# Changing a nanobody against a four helix bundle protein

The starting design is a nanobody (VHH) that sits across helices and loops of its target, a four helix bundle protein from Candidatus Jorgensenbacteria. All three of its binding loops (CDRs) touch the target, as does part of its framework.

Target sequence: MQNTIFKLSKYKQILNVASELLRAKEWSNNQEMFQASLERALGLVDLLLTDPKWQDNYYFLLVLREEISKVYVKKQSIADMLKVL

Starting design: QVQLVESGGGVVQPGRSLRLSCAASGSSVRILLMGWYRQAPGKQRELVASIIVARGATNYADSVKGRFTISRDNSKNTMYLQMNSLKPEDTAVYYCYAFVRLRGPSTTLDFGEYWGQGTQVTVSS

Predicted structure:
Amino acid sequence: MQNTIFKLSKYKQILNVASELLRAKEWSNNQEMFQASLERALGLVDLLLTDPKWQDNYYFLLVLREEISKVYVKKQSIADMLKVL
Amino acid sequence: QVQLVESGGGVVQPGRSLRLSCAASGSSVRILLMGWYRQAPGKQRELVASIIVARGATNYADSVKGRFTISRDNSKNTMYLQMNSLKPEDTAVYYCYAFVRLRGPSTTLDFGEYWGQGTQVTVSS
């Protein structure tokens, strides 16, 4: 699993994160599915933080993780968080 | 396409200041992060400073904290690096960097990375 995503370019890696966030937005009326999508996005960001391809813009991943975490604990809307992307 | 053009490099004595500029031009894109990197001869490229555009959050290498300041003028799509108290160790080629979101005719997310050609900073003792 982890090895597969590391074969992707940085651009495709971020697209995978964005796909989970857009899925979360689609499930805004289903808390279980909403939270599951956010958890998958956080897991992906954690994997990307271990990928050397991000060494030049590692800080962007840290900010993104914080933004997603705020949505997960209901301190920010998903719409406001998506402004980072 | 985005083009990044650096300016403001030069030769200065230790203790003096320089201000680098990076003008971004090209297609309408959403810049997510801009930054400055430097590479001295025989060394790997390293981050100097970066800024997250949507939040204004800044990040600095430890070696430049308190001496360098990154800022951005949104109205001109220009980023700056104010470099104070320059040291011989700051001698390097400085590169502007941008991480951007690209949009085609659809709403599909896509991303790009762009680098400038670099500007030489030489601090001679």

CDR1 lies against target Phe60 and the chain end at Leu85, CDR2 covers target Tyr59 and reaches Glu67 and Asp80, and CDR3 extends to the target helix carrying Tyr11. Numbering is sequential along each chain, not by an antibody scheme.

All structures and effects on binding here are computed, so they are plausible estimates rather than measurements. Each step changes the working design, the best nanobody so far, and is compared with it.

## Step 1: Ser106Glu

Ser106 in CDR3 has no stable contact with the target. What does a negative charge do here?

Result: The variant ranks lower and is set aside. Glu106 finds no steady partner either, and binder Leu32 loses contact with target Leu85. The local contacts do not explain the drop.

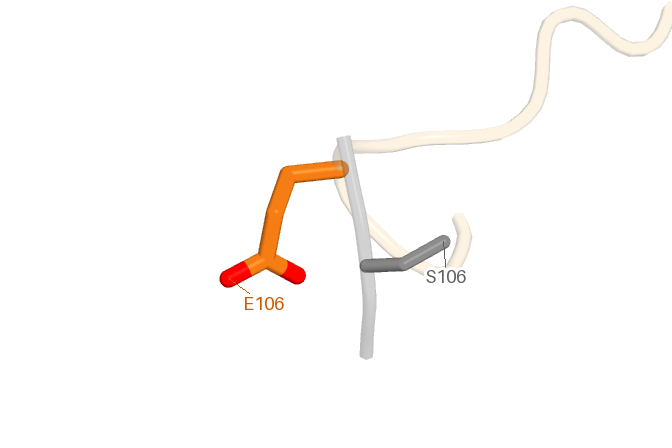
Ser106Glu, with the old side chain gray and the new one orange; target residues, blue in close-ups, are too distant to be drawn here. The close-ups each come from a single predicted structure, whose polar contacts are dashed; a bond that most other predictions lack is treated as absent in the text.

## Step 2: Asn59Val

Asn59 in CDR2 rests against target Tyr59. How does a nonpolar valine fare in its place?

Result: The calculation strongly disfavors it, so Asn59 stays. No reliable binding arrangement is predicted. Valine branches close to the backbone and may fit against the ring less well than a flat amide.

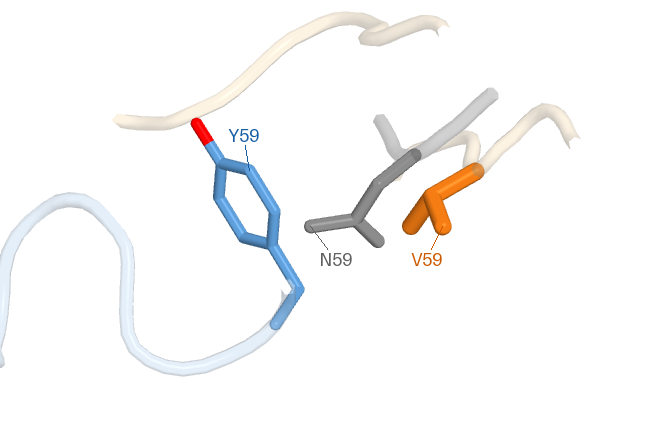
Asn59Val beside target Tyr59.

## Step 3: Arg55Ser + Phe111Tyr

Arg55 in CDR2 forms salt bridges with target Glu67 and Asp80 and touches Val84. Phe111 in CDR3 lies against target Tyr11, Ile14 and Leu15. What follows from shortening one and adding a hydroxyl to the other?

Result: The pair ranks far lower and is dropped. The nanobody can no longer be placed with confidence. Lost charge pairing or a hydroxyl in a nonpolar patch could be responsible, but the effects cannot be separated.

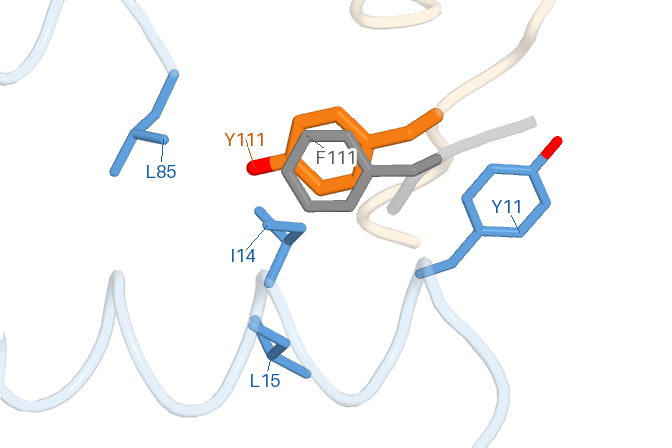
Phe111Tyr with target Tyr11, Ile14, Leu15 and Leu85.

## Step 4: Leu32Phe

Leu32 in CDR1 nestles against target Phe60 and Leu85. Does an aromatic ring suit this spot?

Result: Phenylalanine is heavily disfavored by the calculation, and leucine remains. The modelled complex becomes uncertain, perhaps because the rigid ring is too bulky for the space.

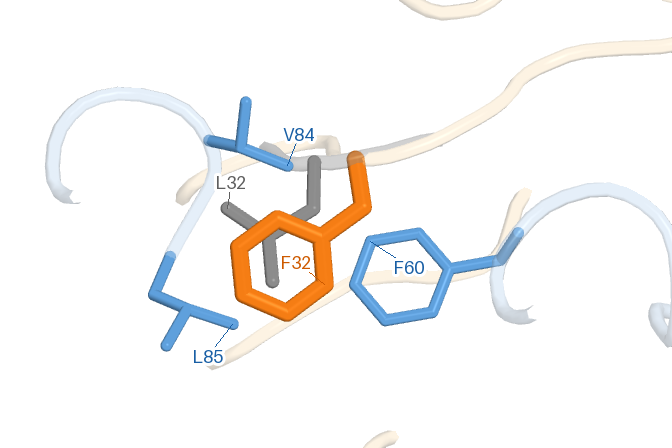
Leu32Phe with target Phe60, Val84 and Leu85.

## Step 5: Tyr97Asn

Tyr97 in CDR3 hydrogen bonds to target Asn57. What happens with a shorter polar residue?

Result: The ranking is about level, and the working design keeps Tyr97. Asn97 makes no lasting contact. Binder Leu33 and Tyr37 now engage target Asn57, and binder Leu47 meets target Asp56. Meanwhile, binder Tyr37 and Arg45 lose their bonds to target Asp56, and binder Arg55 loses its bridge to target Asp80. The gains may offset the losses.

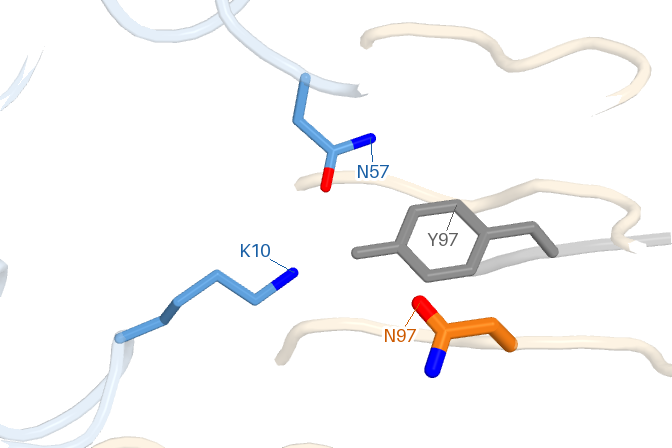
Tyr97Asn with target Lys10 and Asn57.

## Step 6: Phe99Leu

Phe99 in CDR3 sits against target Trp54 and Phe60. Can leucine fill the same role?

Result: Leucine ranks far lower and is not kept. The prediction yields no dependable complex. A smaller side chain probably covers this aromatic patch less fully than the ring does.

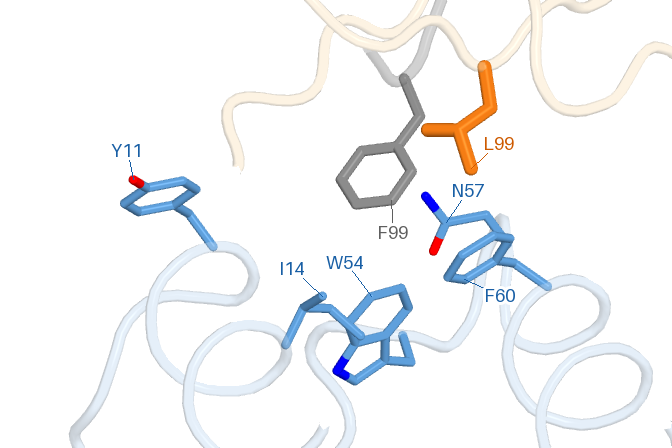
Phe99Leu with target Tyr11, Ile14, Trp54, Asn57 and Phe60.

## Step 7: Leu109Tyr

Leu109 in CDR3 grazes target Leu15, Ala18 and Leu22. What does a larger, aromatic side chain do here?

Result: The calculation favors Tyr109, which joins the working design. It lies against target Ala18, Leu22 and Leu85. Its greater reach likely turns a glancing contact into real packing on this nonpolar surface.

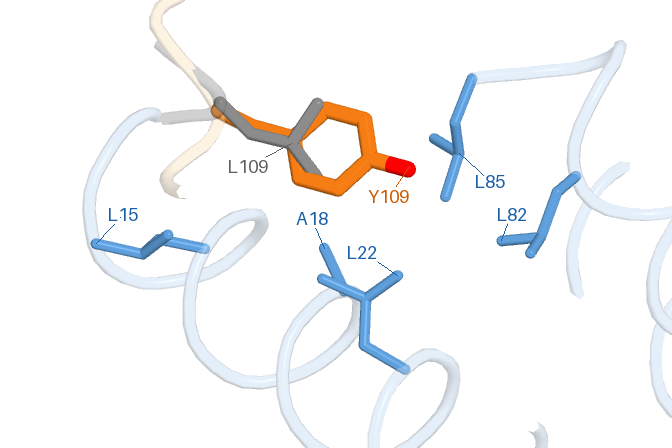
Leu109Tyr with target Leu15, Ala18, Leu22, Leu82 and Leu85.

## Step 8: Phe99Leu

With Tyr109 in place, binder Phe99 still contacts target Trp54 and Phe60. How does leucine fare in this setting?

Result: Again it ranks far lower, and Phe99 stays. Leu99 touches target Phe60 but not Trp54, and binder Ala57 loses contact with target Tyr59. This suggests that the ring matters because it spans both aromatic partners.

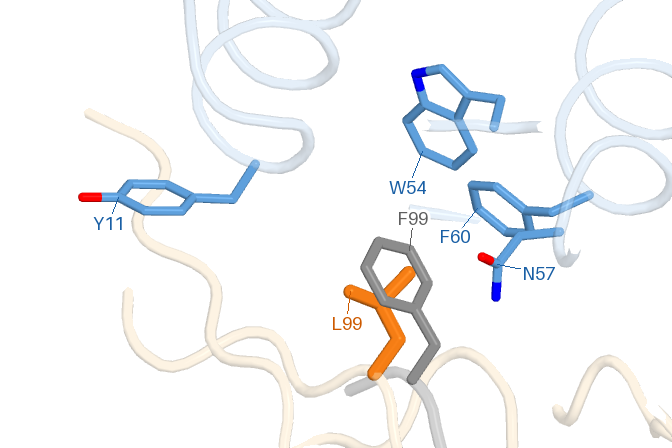
Phe99Leu with target Tyr11, Trp54, Asn57 and Phe60.

## Step 9: Arg30Pro + Tyr97Arg

Arg30 in CDR1 hydrogen bonds to the backbone of target Lys83 and Leu85 and leans on Lys83. Binder Tyr97 bonds to target Asn57. What do proline and arginine do in their places?

Result: Together they are strongly disfavored by the calculation, and neither is kept. No trustworthy placement emerges. Proline cannot donate hydrogen bonds, and Arg97 may bring positive charge near target Lys10, so either could contribute.

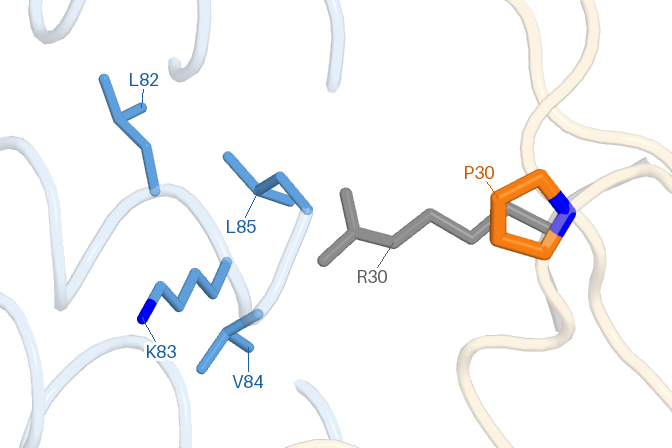
Arg30Pro, with the variant overlaid on the earlier design's pose, beside target Lys83, Val84 and Leu85.

## Step 10: Leu32Arg

Binder Leu32 touches target Phe60 and Leu85. How does a long, charged side chain compare?

Result: Arginine ranks far lower, leaving Leu32 in place. The binding geometry is uncertain. Burying a charge against nonpolar residues is probably costly, and the phenylalanine outcome suggests that size matters too.

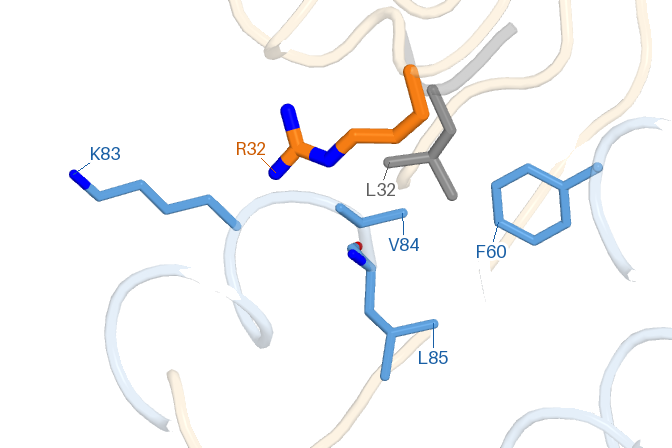
Leu32Arg with target Phe60, Lys83, Val84 and Leu85.

## Step 11: Arg30Lys

Binder Arg30 bonds to the backbone of target Lys83 and Leu85 while resting on Lys83. Does it matter which residue carries the positive charge?

Result: Lysine ranks higher and is carried forward. It keeps those backbone bonds but rests on target Leu85 instead, and binder Glu113 gains packing against target Lys10. The compact amine may fit the target's chain end more easily than arginine's broad tip.

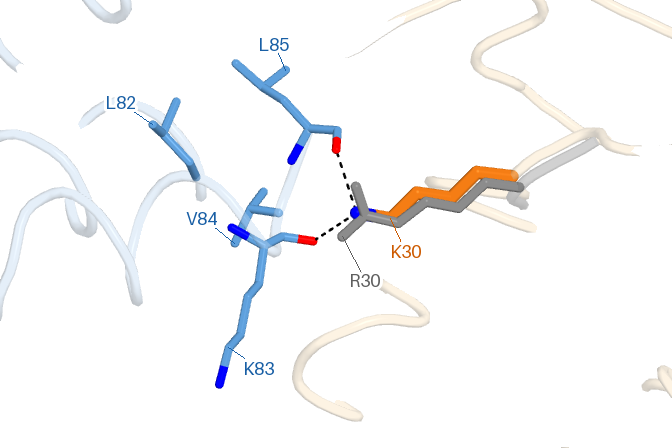
Arg30Lys with target Leu82, Lys83, Val84 and Leu85.

## Step 12: Lys30Thr + Phe111Tyr

Binder Lys30 bonds to the backbone of target Lys83 and Leu85, and binder Phe111 now lies against target Tyr11 and Ile14. What if both become hydroxyl-bearing residues?

Result: The calculation disfavors the pair by a wide margin, and it is discarded. Thr30 has no steady contact, while Tyr111 touches target Tyr11, Ile14 and Leu15. Binder Arg55 gains a hydrogen bond to target Gln76, but binder Phe99 leaves target Trp54, and the backbone of binder Glu113 loses its bond to target Tyr11. Threonine may be too short, though Tyr111 also featured in step 3 and could share the blame.

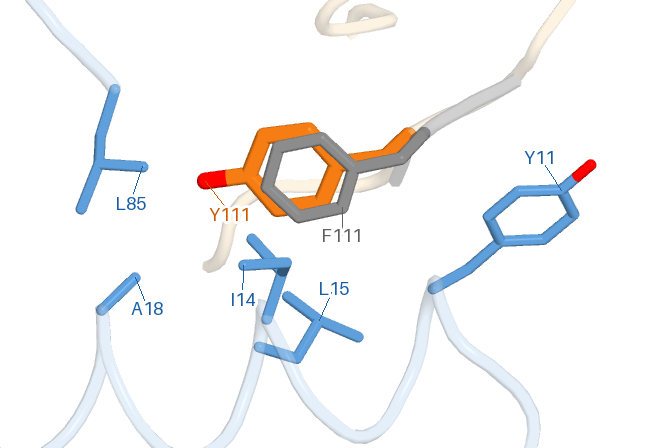
Phe111Tyr with target Tyr11, Ile14, Leu15, Ala18 and Leu85.

## Step 13: Ala57Pro

Ala57 in CDR2 touches target Tyr59. What comes of stiffening the loop with proline?

Result: This variant ranks far lower and is not adopted. Its position on the target is unresolved. Proline restricts the backbone and removes an amide hydrogen, which may distort the loop.

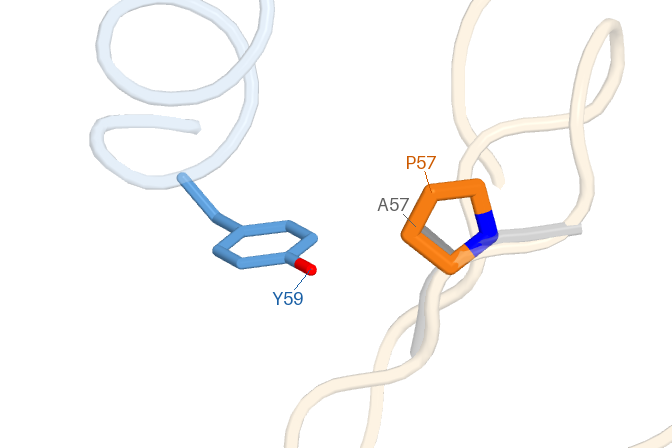
Ala57Pro beside target Tyr59.

## Step 14: Leu33Tyr + Ala57Ser

Leu33 in CDR1 contacts target Phe60, and binder Ala57 contacts target Tyr59. How do more polar residues fare at both positions?

Result: The pair is favored by the calculation, and both changes enter the working design. Tyr33 hydrogen bonds to the backbone of target Asp56 and lies against Asn57, Tyr59 and Phe60, whereas Ser57 only brushes target Tyr59 and Val63. Target Tyr11 gains contact with binder Phe99 but loses its packing with binder Phe111 and a hydrogen bond with binder Glu113. The new backbone bond is a plausible cause, although neither change is tested alone.

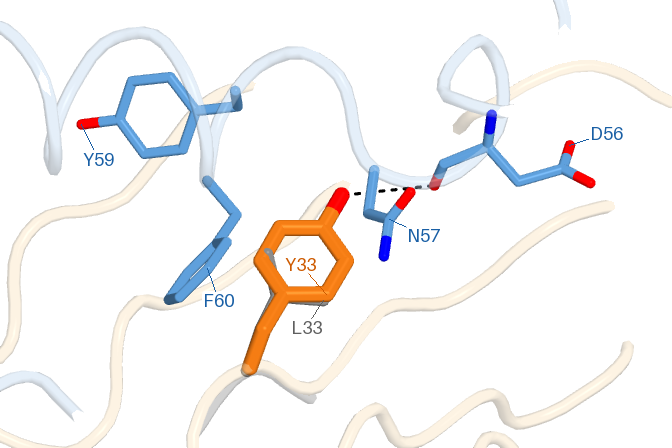
Leu33Tyr with target Asp56, Asn57, Tyr59 and Phe60.

## Step 15: Tyr33Gln

Binder Tyr33 bonds to the backbone of target Asp56 and covers Asn57, Tyr59 and Phe60. What happens when a flexible amide replaces the ring?

Result: Glutamine ranks higher and is kept. It gives up the ring's packing, retains the backbone bond and adds a hydrogen bond to target Asn57. Binder Ser57 settles against target Tyr59, and binder Phe111 and Glu113 recover their contacts with target Tyr11. Binder Tyr97, Phe99 and Arg101 lose packing against target Asn57, Tyr11 and Leu85, respectively. Hydrogen bonding seems to suit this polar target loop better than bulk does.

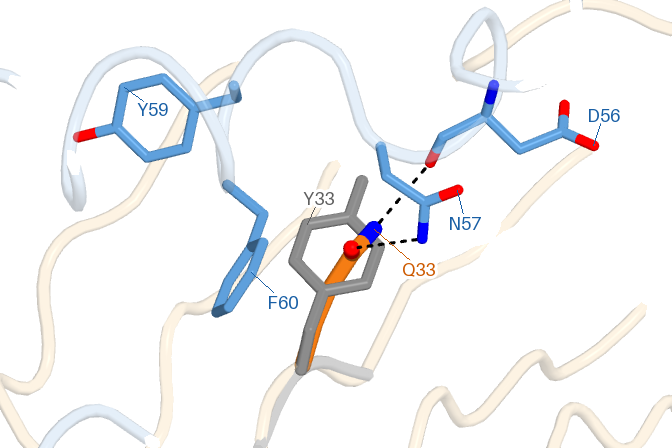
Tyr33Gln with target Asp56, Asn57, Tyr59 and Phe60.

## Step 16: Arg101Phe

Arg101 in CDR3 hydrogen bonds to the backbone of target Leu85. Does a nonpolar ring suit a place beside that leucine?

Result: The calculation strongly disfavors phenylalanine, so Arg101 stays. No convincing complex is predicted. Leu85 ends the target chain as modelled, and its backbone oxygens probably prefer a positively charged hydrogen bond donor.

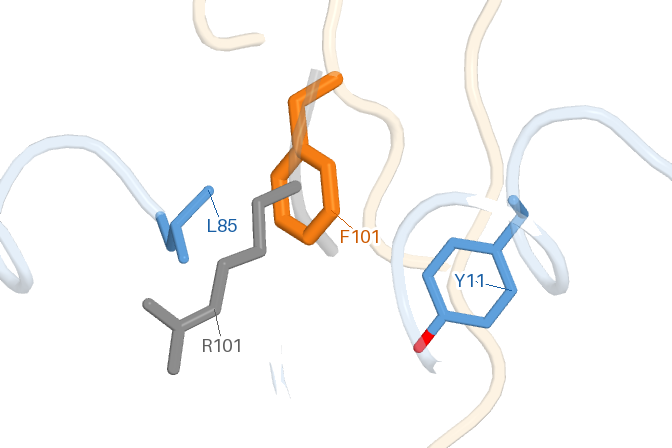
Arg101Phe with target Tyr11 and Leu85.

## Step 17: Thr58Tyr

Thr58 in CDR2 hydrogen bonds through its own backbone to target Tyr59. What does a larger side chain do?

Result: The ranking is essentially unchanged, and Thr58 is retained. Tyr58 only skims target Tyr59, and binder Ala54 loses contact with target Val84. The side chain here may contribute little to the interface.

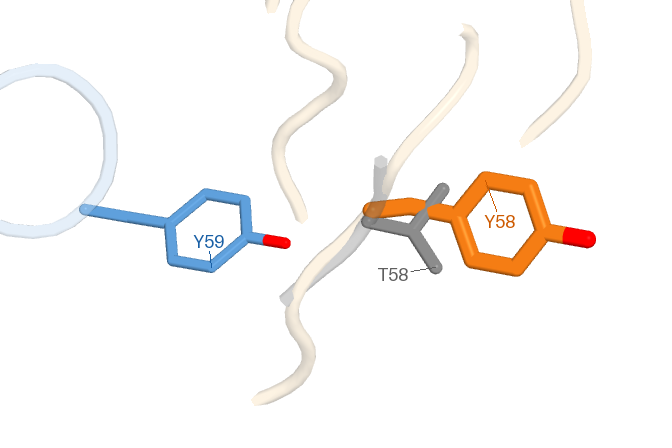
Thr58Tyr beside target Tyr59.

## Which design ranks highest overall?

The working design from step 15 ranks far higher than the start, and its interface is predicted with confidence. It differs from the start by Arg30Lys + Leu33Gln + Ala57Ser + Leu109Tyr.

Final design: QVQLVESGGGVVQPGRSLRLSCAASGSSVKILQMGWYRQAPGKQRELVASIIVARGSTNYADSVKGRFTISRDNSKNTMYLQMNSLKPEDTAVYYCYAFVRLRGPSTTYDFGEYWGQGTQVTVSS

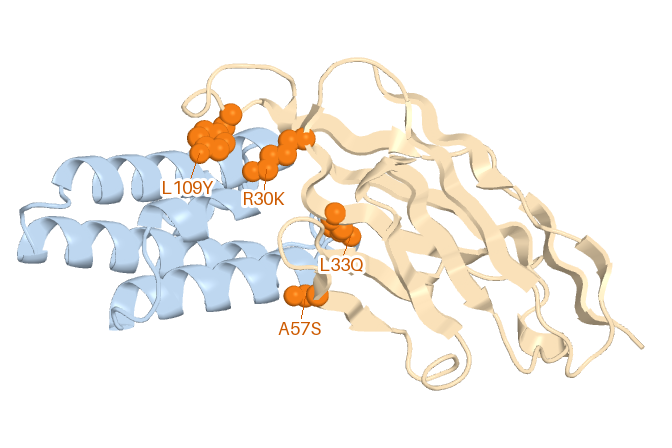
The whole final complex, with the target pale blue, the binder pale orange and the side chains that differ from the start as orange spheres.

## What does this target want from a binder?

The predictions favor closely fitted packing on the target's nonpolar surfaces: leucine at binder position 32 against target Phe60 and Leu85, phenylalanine at 99 across target Trp54 and Phe60, and tyrosine at 109 reaching target Ala18, Leu22 and Leu85.

Around that packing, they favor hydrogen bond donors. Binder Lys30 and Arg101 meet the backbone at the target's chain end, and binder Gln33 meets the target loop at Asp56 and Asn57. The favored design also keeps binder Phe111 against target Tyr11 and Ile14, along with salt bridges from binder Arg55 to target Glu67 and Asp80, binder Arg45 to target Asp56, and binder Glu113 to target Lys10, though no step isolates their contributions.

The predictions argue against a bulky or charged replacement for binder Leu32, leucine at 99, phenylalanine at 101, and proline at 57 or valine at 59 in the stretch facing target Tyr59. Glutamate at binder position 106 is also disfavored despite making no steady contact, while positions 58 and 97 each tolerate a replacement without a predicted gain.